# Substitutions in an antibody Fv against phosphatidylserine decarboxylase

The starting design was an antibody Fv seated against a mostly helical surface of phosphatidylserine decarboxylase, or possibly one domain of it. All structures and binding outcomes here are computed predictions, not measurements.

Target: MTSDLDLAFKEAFSSISELNEAVAPDIMLKFYAYYKQATFGSTFPFDVKLDVRNAFKINAWMQLKNMSAKQAKKEYIKLAMIVLKAKIK

Starting design: VH: EVQLVQSGAEVKKPGSSVKVSCKASGGDFDVFAISWVRQAPGQGLEWMGGIELLLDSTNYAQKFQGRVTITADESTSTAYMELSSLRSEDTAVYYCARETPILGFLGIWGQGTLVTVSS VL: NFMLTQPHSVSESPGKTVTISCTRSSGSIGNNYVYWYQQRPGSAPTTVIYRDDNRPSGVPDRFSGSIDSSSNSASLTISGLKTEDEADYYCQSVPRRISINVFGGGTKLTVL

The predicted pose of the binder on its target:
Amino acid sequence: MTSDLDLAFKEAFSSISELNEAVAPDIMLKFYAYYKQATFGSTFPFDVKLDVRNAFKINAWMQLKNMSAKQAKKEYIKLAMIVLKAKIK
Amino acid sequence: EVQLVQSGAEVKKPGSSVKVSCKASGGDFDVFAISWVRQAPGQGLEWMGGIELLLDSTNYAQKFQGRVTITADESTSTAYMELSSLRSEDTAVYYCARETPILGFLGIWGQGTLVTVSS
Amino acid sequence: NFMLTQPHSVSESPGKTVTISCTRSSGSIGNNYVYWYQQRPGSAPTTVIYRDDNRPSGVPDRFSGSIDSSSNSASLTISGLKTEDEADYYCQSVPRRISINVFGGGTKLTVL
């Protein structure tokens, strides 16, 4: 049985992915990091080609070292609620 | 199966207070907001307020500001709505409803609690 | 603050199509998502449309929602009317910045 948390996390991810309005790059990095931590834990890649964008993404994810999957999902949902409340829709 | 079960009907005198409970079974209580909506006999739906535990926030309709208090107890998965200084026009069925955190729809409703205010 | 205005009642025959309007008094209807609820006599409301035009699981596809910017209104359209659709219907909008819910006055749908 899929948990209520997993359903809310999927709703949050879908809503942010469908967002047509610009979101600040530092906020998008937080979404990336929470998503990766929630889905893959602290399994950071070491052989990814490093351009500037990938370096920022990996660093943001590494800052969440030891955060549980459950907590990462809640942080993703919380950030999504804040971002969506700041937008007209 | 998520369910919202409300406390039973109450008969109150004008000037008193009522506290209605809403116990959630199943699901993650802290992730979803609880809204309170009332309906006077033969009338439409009227939003009173809601509580969002994930954001640690509570919001009230202006009409009820100062008379309504909404709280929650995570350990028992129960939300409460207390309405004070009751008047006859507060006679209504009071519903709690669970609001999804992102999509915002009231997908799960309690059975309703009839509160009758009469002298 | 704004109000949502619905017709008090609408009626139509089985198999036909009905549209229930929800007109916003100030600010654009497109500024905030619109939700639609069905309430049968003696029962709690249930959601039939969320976020303007989406159906929850279990809601028949003959229920649809739309937004009309020119009339500043939302609409609930029910095609292929069945007698079981006879109910009260409410629109709702949520101004996200202040987290306040606004309900329309409700529309009684009669299926004759």
């Amino acid at each position: 049985m899929t948990s209520d948390l997993d359903l809310a996390f999927k709703e949050a991810f879908s809503s942010i992915s469908e967002l047509n309005e610009a979101v600040a790059p530092d906020i998008m990095l937080k979404f990336y990091a929470y998503y990766k931590q929630a889905t893959f834990g602290s399994t950071f890649p070491f052989d990814v080609k490093l351009d500037v964008r990938n370096a920022f993404k990996i660093n943001a994810w590494m800052q969440l070292k030891n955060m549980s999957a459950k907590q990462a999902k809640k942080e993703y949902i919380k950030l999504a609620m804040i971002v969506l409340k700041a937008k007209i829709k | 199966e998520v369910q919202l079960v409300q406390s039973g009907a109450e008969v109150k005198k004008p000037g008193s207070s009522v506290k209605v409970s809403c116990k959630a079974s199943g699901g993650d209580f802290d992730v979803f907001a609880i809204s309170w909506v009332r309906q006077a006999p033969g009338q439409g739906l009227e939003w009173m307020g809601g509580i969002e535990l994930l954001l640690d926030s509570t919001n009230y309709a202006q009409k009820f500001q100062g008379r309504v208090t909404i709280t929650a107890d995570e350990s028992t998965s129960t939300a409460y709505m207390e309405l004070s200084s009751l008047r006859s026009e507060d006679t209504a069925v009071y519903y709690c409803a669970r609001e999804t955190p992102i999509l915002g729809f009231l997908g799960i409703w309690g059975q309703g609690t009839l509160v009758t205010v009469s002298s | 603050n704004f109000m949502l205005t619905q017709p008090h009642s609408v009626s139509e025959s089985p198999g036909k199509t009905v549209t229930i309007s929800c007109t916003r008094s100030s600010g654009s209807i497109g500024n905030n998502y619109v939700y639609w609820y069905q309430q049968r006599p003696g029962s709690a409301p249930t959601t039939v449309i969320y976020r303007d035009d989406n159906r929850p699981s279990g809601v028949p596809d003959r229920f649809s929602g739309s937004i009309d910017s020119s009339s500043n209104s939302a609409s609930l359209t029910i095609s292929g009317l069945k007698t079981e659709d006879e109910a009260d219907y409410y629109c709702q909008s949520v101004p996200r910045r202040i987290s306040i819910n606004v309900f329309g006055g409700g529309t009684k749908l009669t299926v004759l």

Numbering is sequential along each chain, and binder residues carry VH or VL. In the middle of the interface, VH L54 and L55 (CDR-H2) and VH P101 and I102 (CDR-H3) covered a hydrophobic patch including target A8, I77, M81, I82 and L84. Around it, salt bridges joined VH D30 to target K74, VH E52 to target K85, and VH R98 to target D4. From CDR-L3, VL R96 rested on target L84 and VL S99 hydrogen-bonded to target K85.

Each candidate was made from the running best, initially this design, and compared with it.

## Candidate 1: VH L to Q at position 55

This variant's predicted engagement with the target faded. The leucine had lain against target M81, I82 and K85, whereas glutamine kept only M81. VH L54 picked up target K74, but the VH E52 salt bridge was lost. A polar amide probably covered this greasy surface less well.

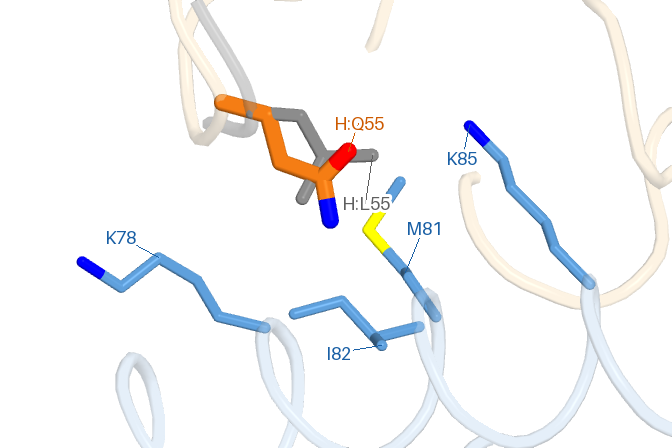
VH L to Q at position 55, with the old side chain gray, the new one orange, and target K78, M81, I82 and K85 blue. The close-ups each come from a single predicted structure, whose polar contacts are dashed; some don't hold up in repeat predictions, and the text doesn't count them.

## Candidate 2: VH F to Y at position 32

The predicted call was no real difference. Tyrosine kept the ring against target D4 and added a hydrogen bond to its backbone. Such a bond may only repay the cost of stripping water from the hydroxyl, and phenylalanine stayed.

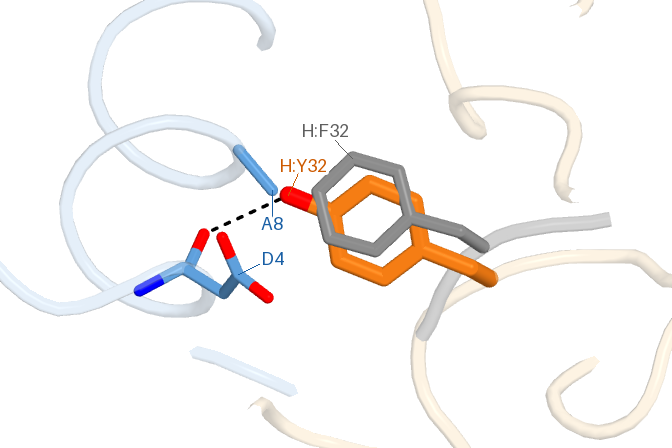
VH F to Y at position 32, beside target D4 and A8.

## Candidate 3: VH D to R at position 28

With this substitution, binding was expected to weaken. The CDR-H1 aspartate had grazed target D4 and L5, while arginine put a positive charge near target K74. That repulsion seemingly outweighed new hydrogen bonds from VH T100 and the VH I102 backbone to target E11.

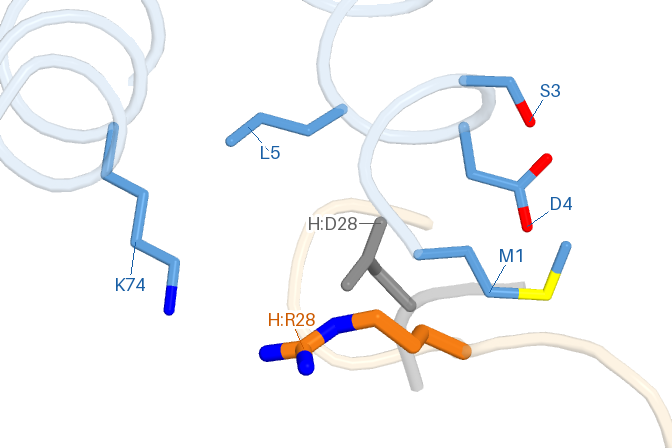
VH D to R at position 28, with target D4, L5 and K74.

## Candidate 4: VH P to I at position 101

According to the model, this likely diminished binding. Proline had nestled against target A8, I77 and M81. The isoleucine variant could not be placed reliably, so its contacts offered no explanation, though proline's rigid ring may have helped shape CDR-H3.

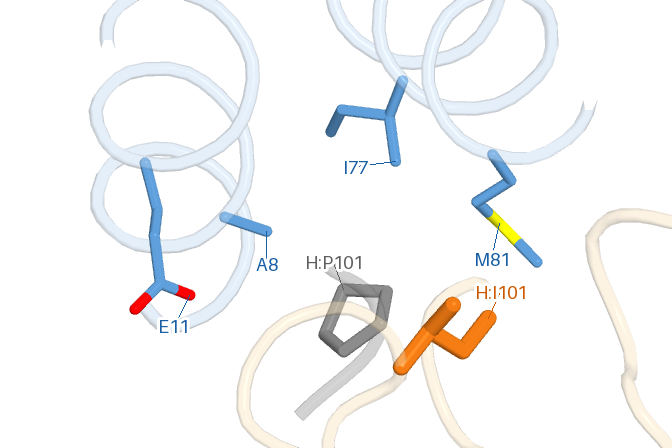
VH P to I at position 101, with target A8, E11, I77 and M81.

## Candidate 5: VH R to N at position 98

This substitution was predicted to impair binding. The shorter, neutral asparagine gave up the salt bridge to target D4. VH F32, L55 and P101 also lost contact with target D4, K85 and I77, respectively, although VH D28 gained a bridge to target K74. The arginine plausibly anchored the wider pose.

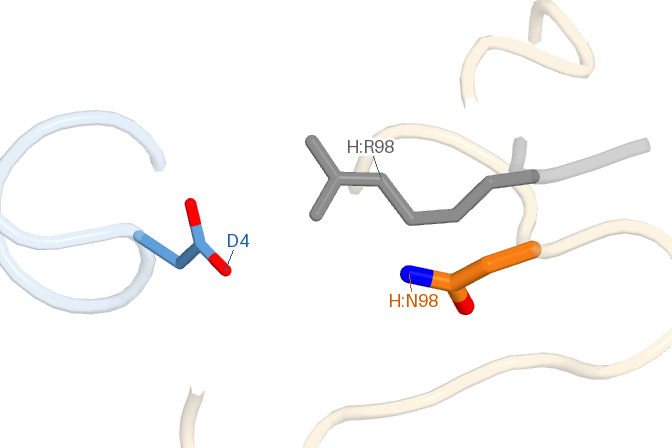
VH R to N at position 98, with target D4.

## Candidate 6: VH D to T at position 28

Modelled engagement with the target intensified. Where aspartate had only brushed target D4 and L5, threonine hydrogen-bonded to D4 through both backbone and side chain. VH V31 also settled against target I77. A small, neutral hydroxyl probably suited a spot with both an acid and a lysine nearby. This became the running best.

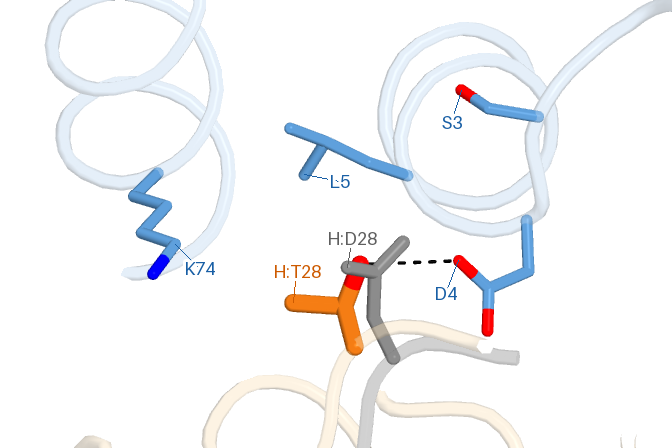
VH D to T at position 28, with target S3, D4, L5 and K74.

## Candidate 7: VL Y to G at position 33

The computed call was about the same. Neither residue at this CDR-L1 position held a stable contact with the target, which may be why removing the ring mattered little. Tyrosine stayed.

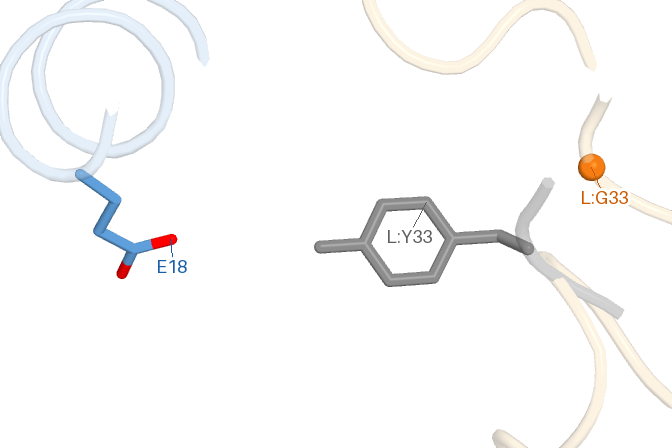
VL Y to G at position 33, with target E18.

## Candidate 8: VL R to Y at position 97

With this substitution, binding was expected to persist unchanged. Arginine had skimmed target K85, while tyrosine lay against target L84 and I88. VH V31 reached target L5, and VL S99 regained its hydrogen bond to target K85. The extra contacts brought no clear benefit, and the substitution was not kept.

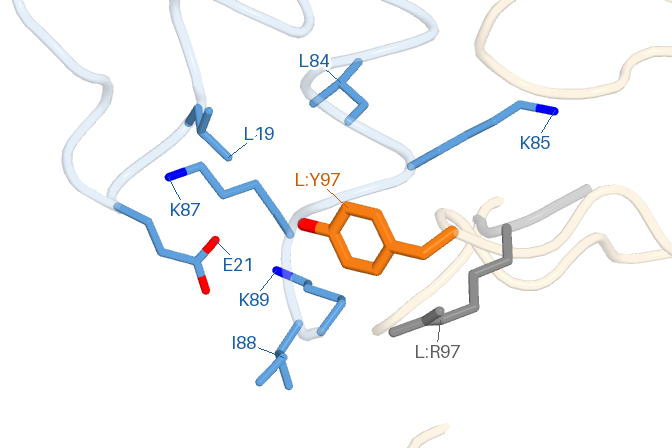
VL R to Y at position 97, near target L84, K85 and I88.

## Candidate 9: VL Y to R at position 33

By the model's account, this likely had no effect on binding. Arginine, like tyrosine and glycine, found no lasting partner on the target, so the running best stood.

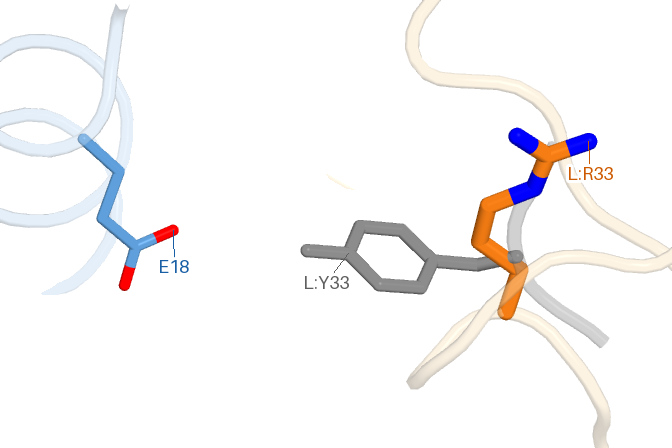
VL Y to R at position 33, with target E18.

## Candidate 10: VH P to W at position 101

This was predicted to impair binding severely. Tryptophan abandoned proline's contacts with target A8, I77 and M81 and leaned on target E11 instead. VH L103 lost its own contact with that glutamate, while VL R51 formed a salt bridge to it. Together with the isoleucine result, this suggested a site that needed proline's compact shape more than hydrophobic bulk.

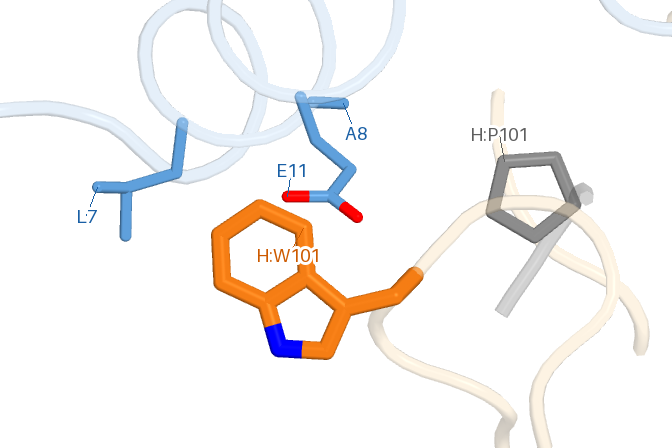
VH P to W at position 101, with the old binder laid onto the new pose beside target L7, A8 and E11.

## Candidate 11: VH G to L at position 104

This variant's predicted engagement grew stronger. Glycine had made no consistent contact, and leucine only grazed target K85, too little to explain the gain. Replacing a flexible glycine may have steadied CDR-H3. The substitution joined VH T28 in the running best.

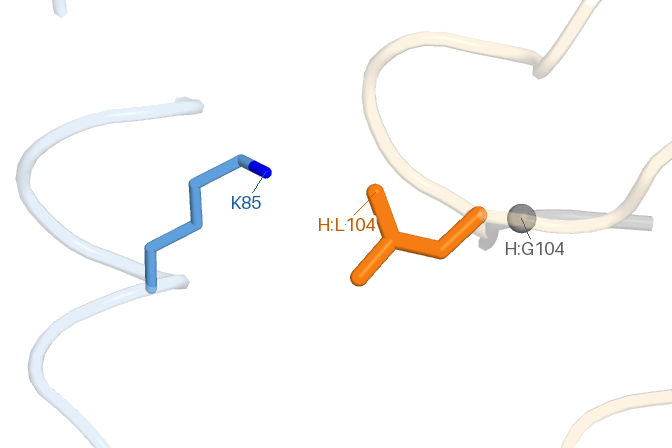
VH G to L at position 104, with target K85.

## Candidate 12: VH D to R at position 30

The predicted call was far worse. Aspartate had formed a salt bridge with target K74, and the arginine variant gave no trustworthy pose. Turning attraction into repulsion was a plausible cause, though no contacts could confirm it.

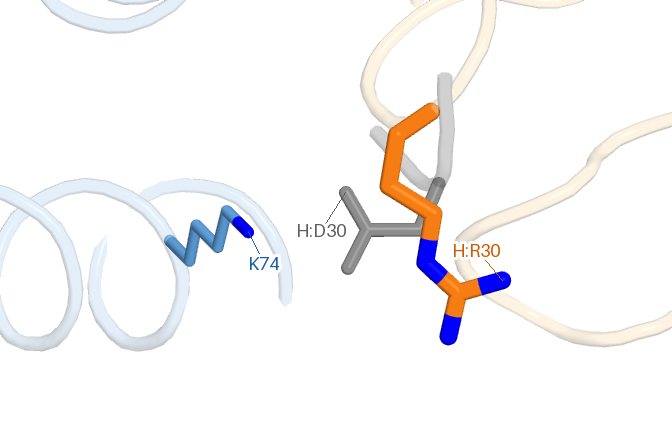
VH D to R at position 30, with target K74.

## Candidate 13: VH A to P at position 33

With proline in place, binding was expected to strengthen. Alanine had no stable contact, and proline just brushed target M81. Elsewhere, VH F32 gained target A8, while VL R96 and S99 recovered their starting contacts with target L84 and K85. The benefit was perhaps indirect, through a stiffer CDR-H1, and the substitution was carried forward.

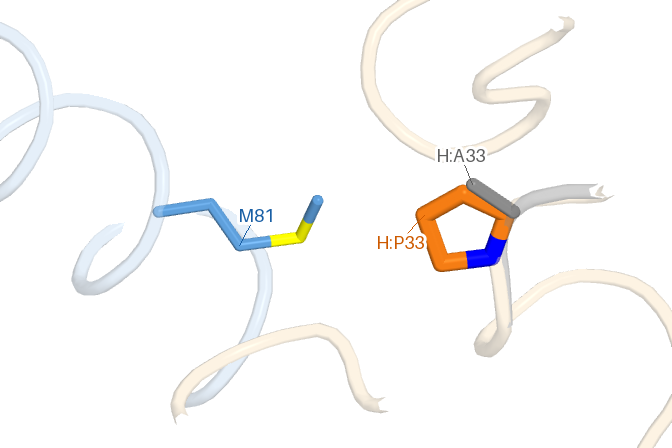
VH A to P at position 33, with target M81.

## Candidate 14: VL D to N at position 53

The model indicated little effect on binding. Neither residue engaged the target from this CDR-L2 position, so the charge seemed unimportant. Aspartate stayed.

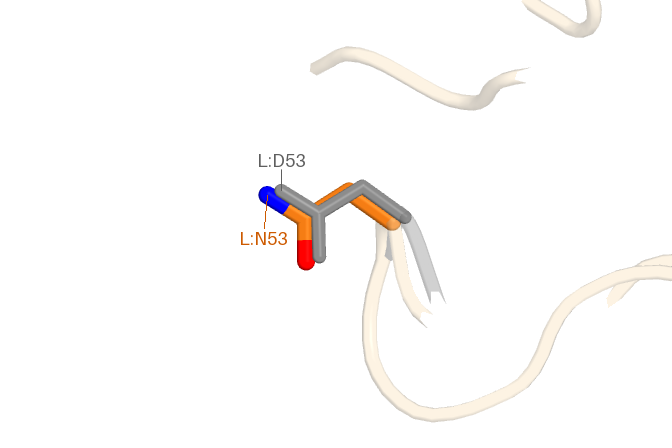
VL D to N at position 53, with no target residue close enough to draw.

## Candidate 15: VL P to A at position 56

This probably made no difference to modelled binding. Both residues lacked a steady partner on the target. VL R96 gained a hydrogen bond to the backbone of target K89, but the running best was unchanged.

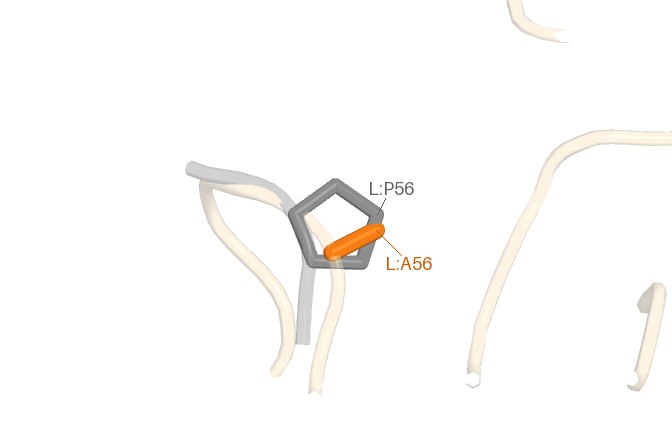
VL P to A at position 56, with no target residue near enough to show.

## Candidate 16: VH F to K at position 32

Predicted engagement faded sharply. Phenylalanine had rested against target D4 and A8. Lysine kept D4 and even formed a salt bridge with it, but lost A8. VH T28 also lost a hydrogen bond to target D4, and VH V31 came away from target K74 and I77. Since tyrosine had been tolerated, an aromatic ring here probably helped seat CDR-H1.

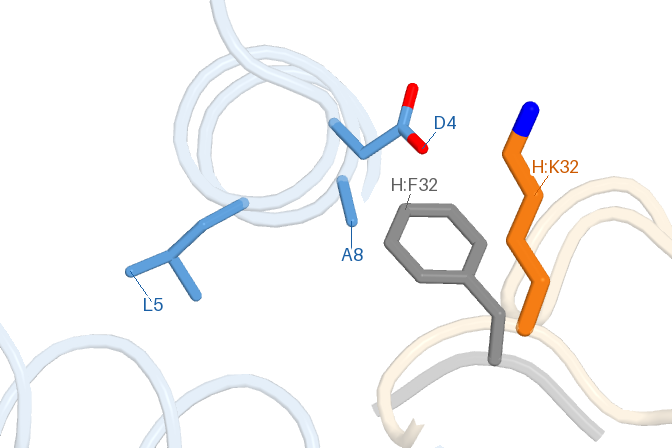
VH F to K at position 32, with target D4, L5 and A8.

## The final design and what the target wants

The overall best carried three VH substitutions: D to T at position 28, A to P at position 33, and G to L at position 104. It was predicted to bind far better than the start, with a confidently modelled interface in which VL G30, Y33 and D52 also met target K89.

Final design: VH: EVQLVQSGAEVKKPGSSVKVSCKASGGTFDVFPISWVRQAPGQGLEWMGGIELLLDSTNYAQKFQGRVTITADESTSTAYMELSSLRSEDTAVYYCARETPILLFLGIWGQGTLVTVSS VL: NFMLTQPHSVSESPGKTVTISCTRSSGSIGNNYVYWYQQRPGSAPTTVIYRDDNRPSGVPDRFSGSIDSSSNSASLTISGLKTEDEADYYCQSVPRRISINVFGGGTKLTVL

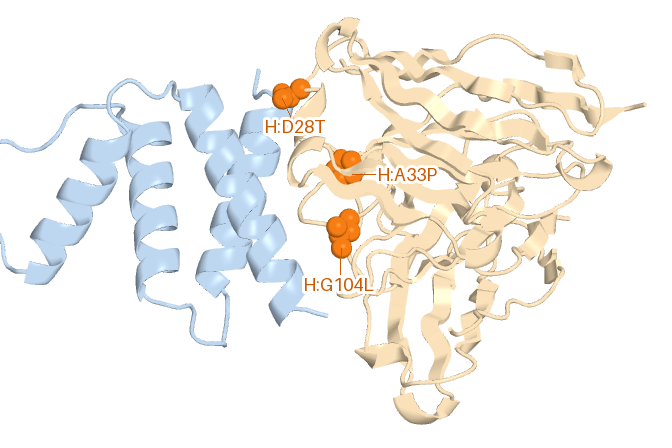
The whole final complex, with the target pale blue, the binder pale orange, and side chains that differ from the start as orange spheres.

The predictions favored a hydrophobic center, with leucine at VH 55 and compact proline at VH 101 over target M81 and its neighbors. VH L54 and I102 shared that patch but were never varied. At the rim, they favored an acid at VH 30 for target K74, and arginine at VH 98, threonine at VH 28 and an aromatic ring at VH 32 around target D4. Proline at VH 33 and leucine at VH 104 helped with little direct contact, possibly by shaping their loops, while the VL substitutions tried changed little.

The changes to avoid, by these predictions, were positive charge at VH 28, 30 or 32, a polar amide at VH 55 or 98, and a larger side chain at VH 101.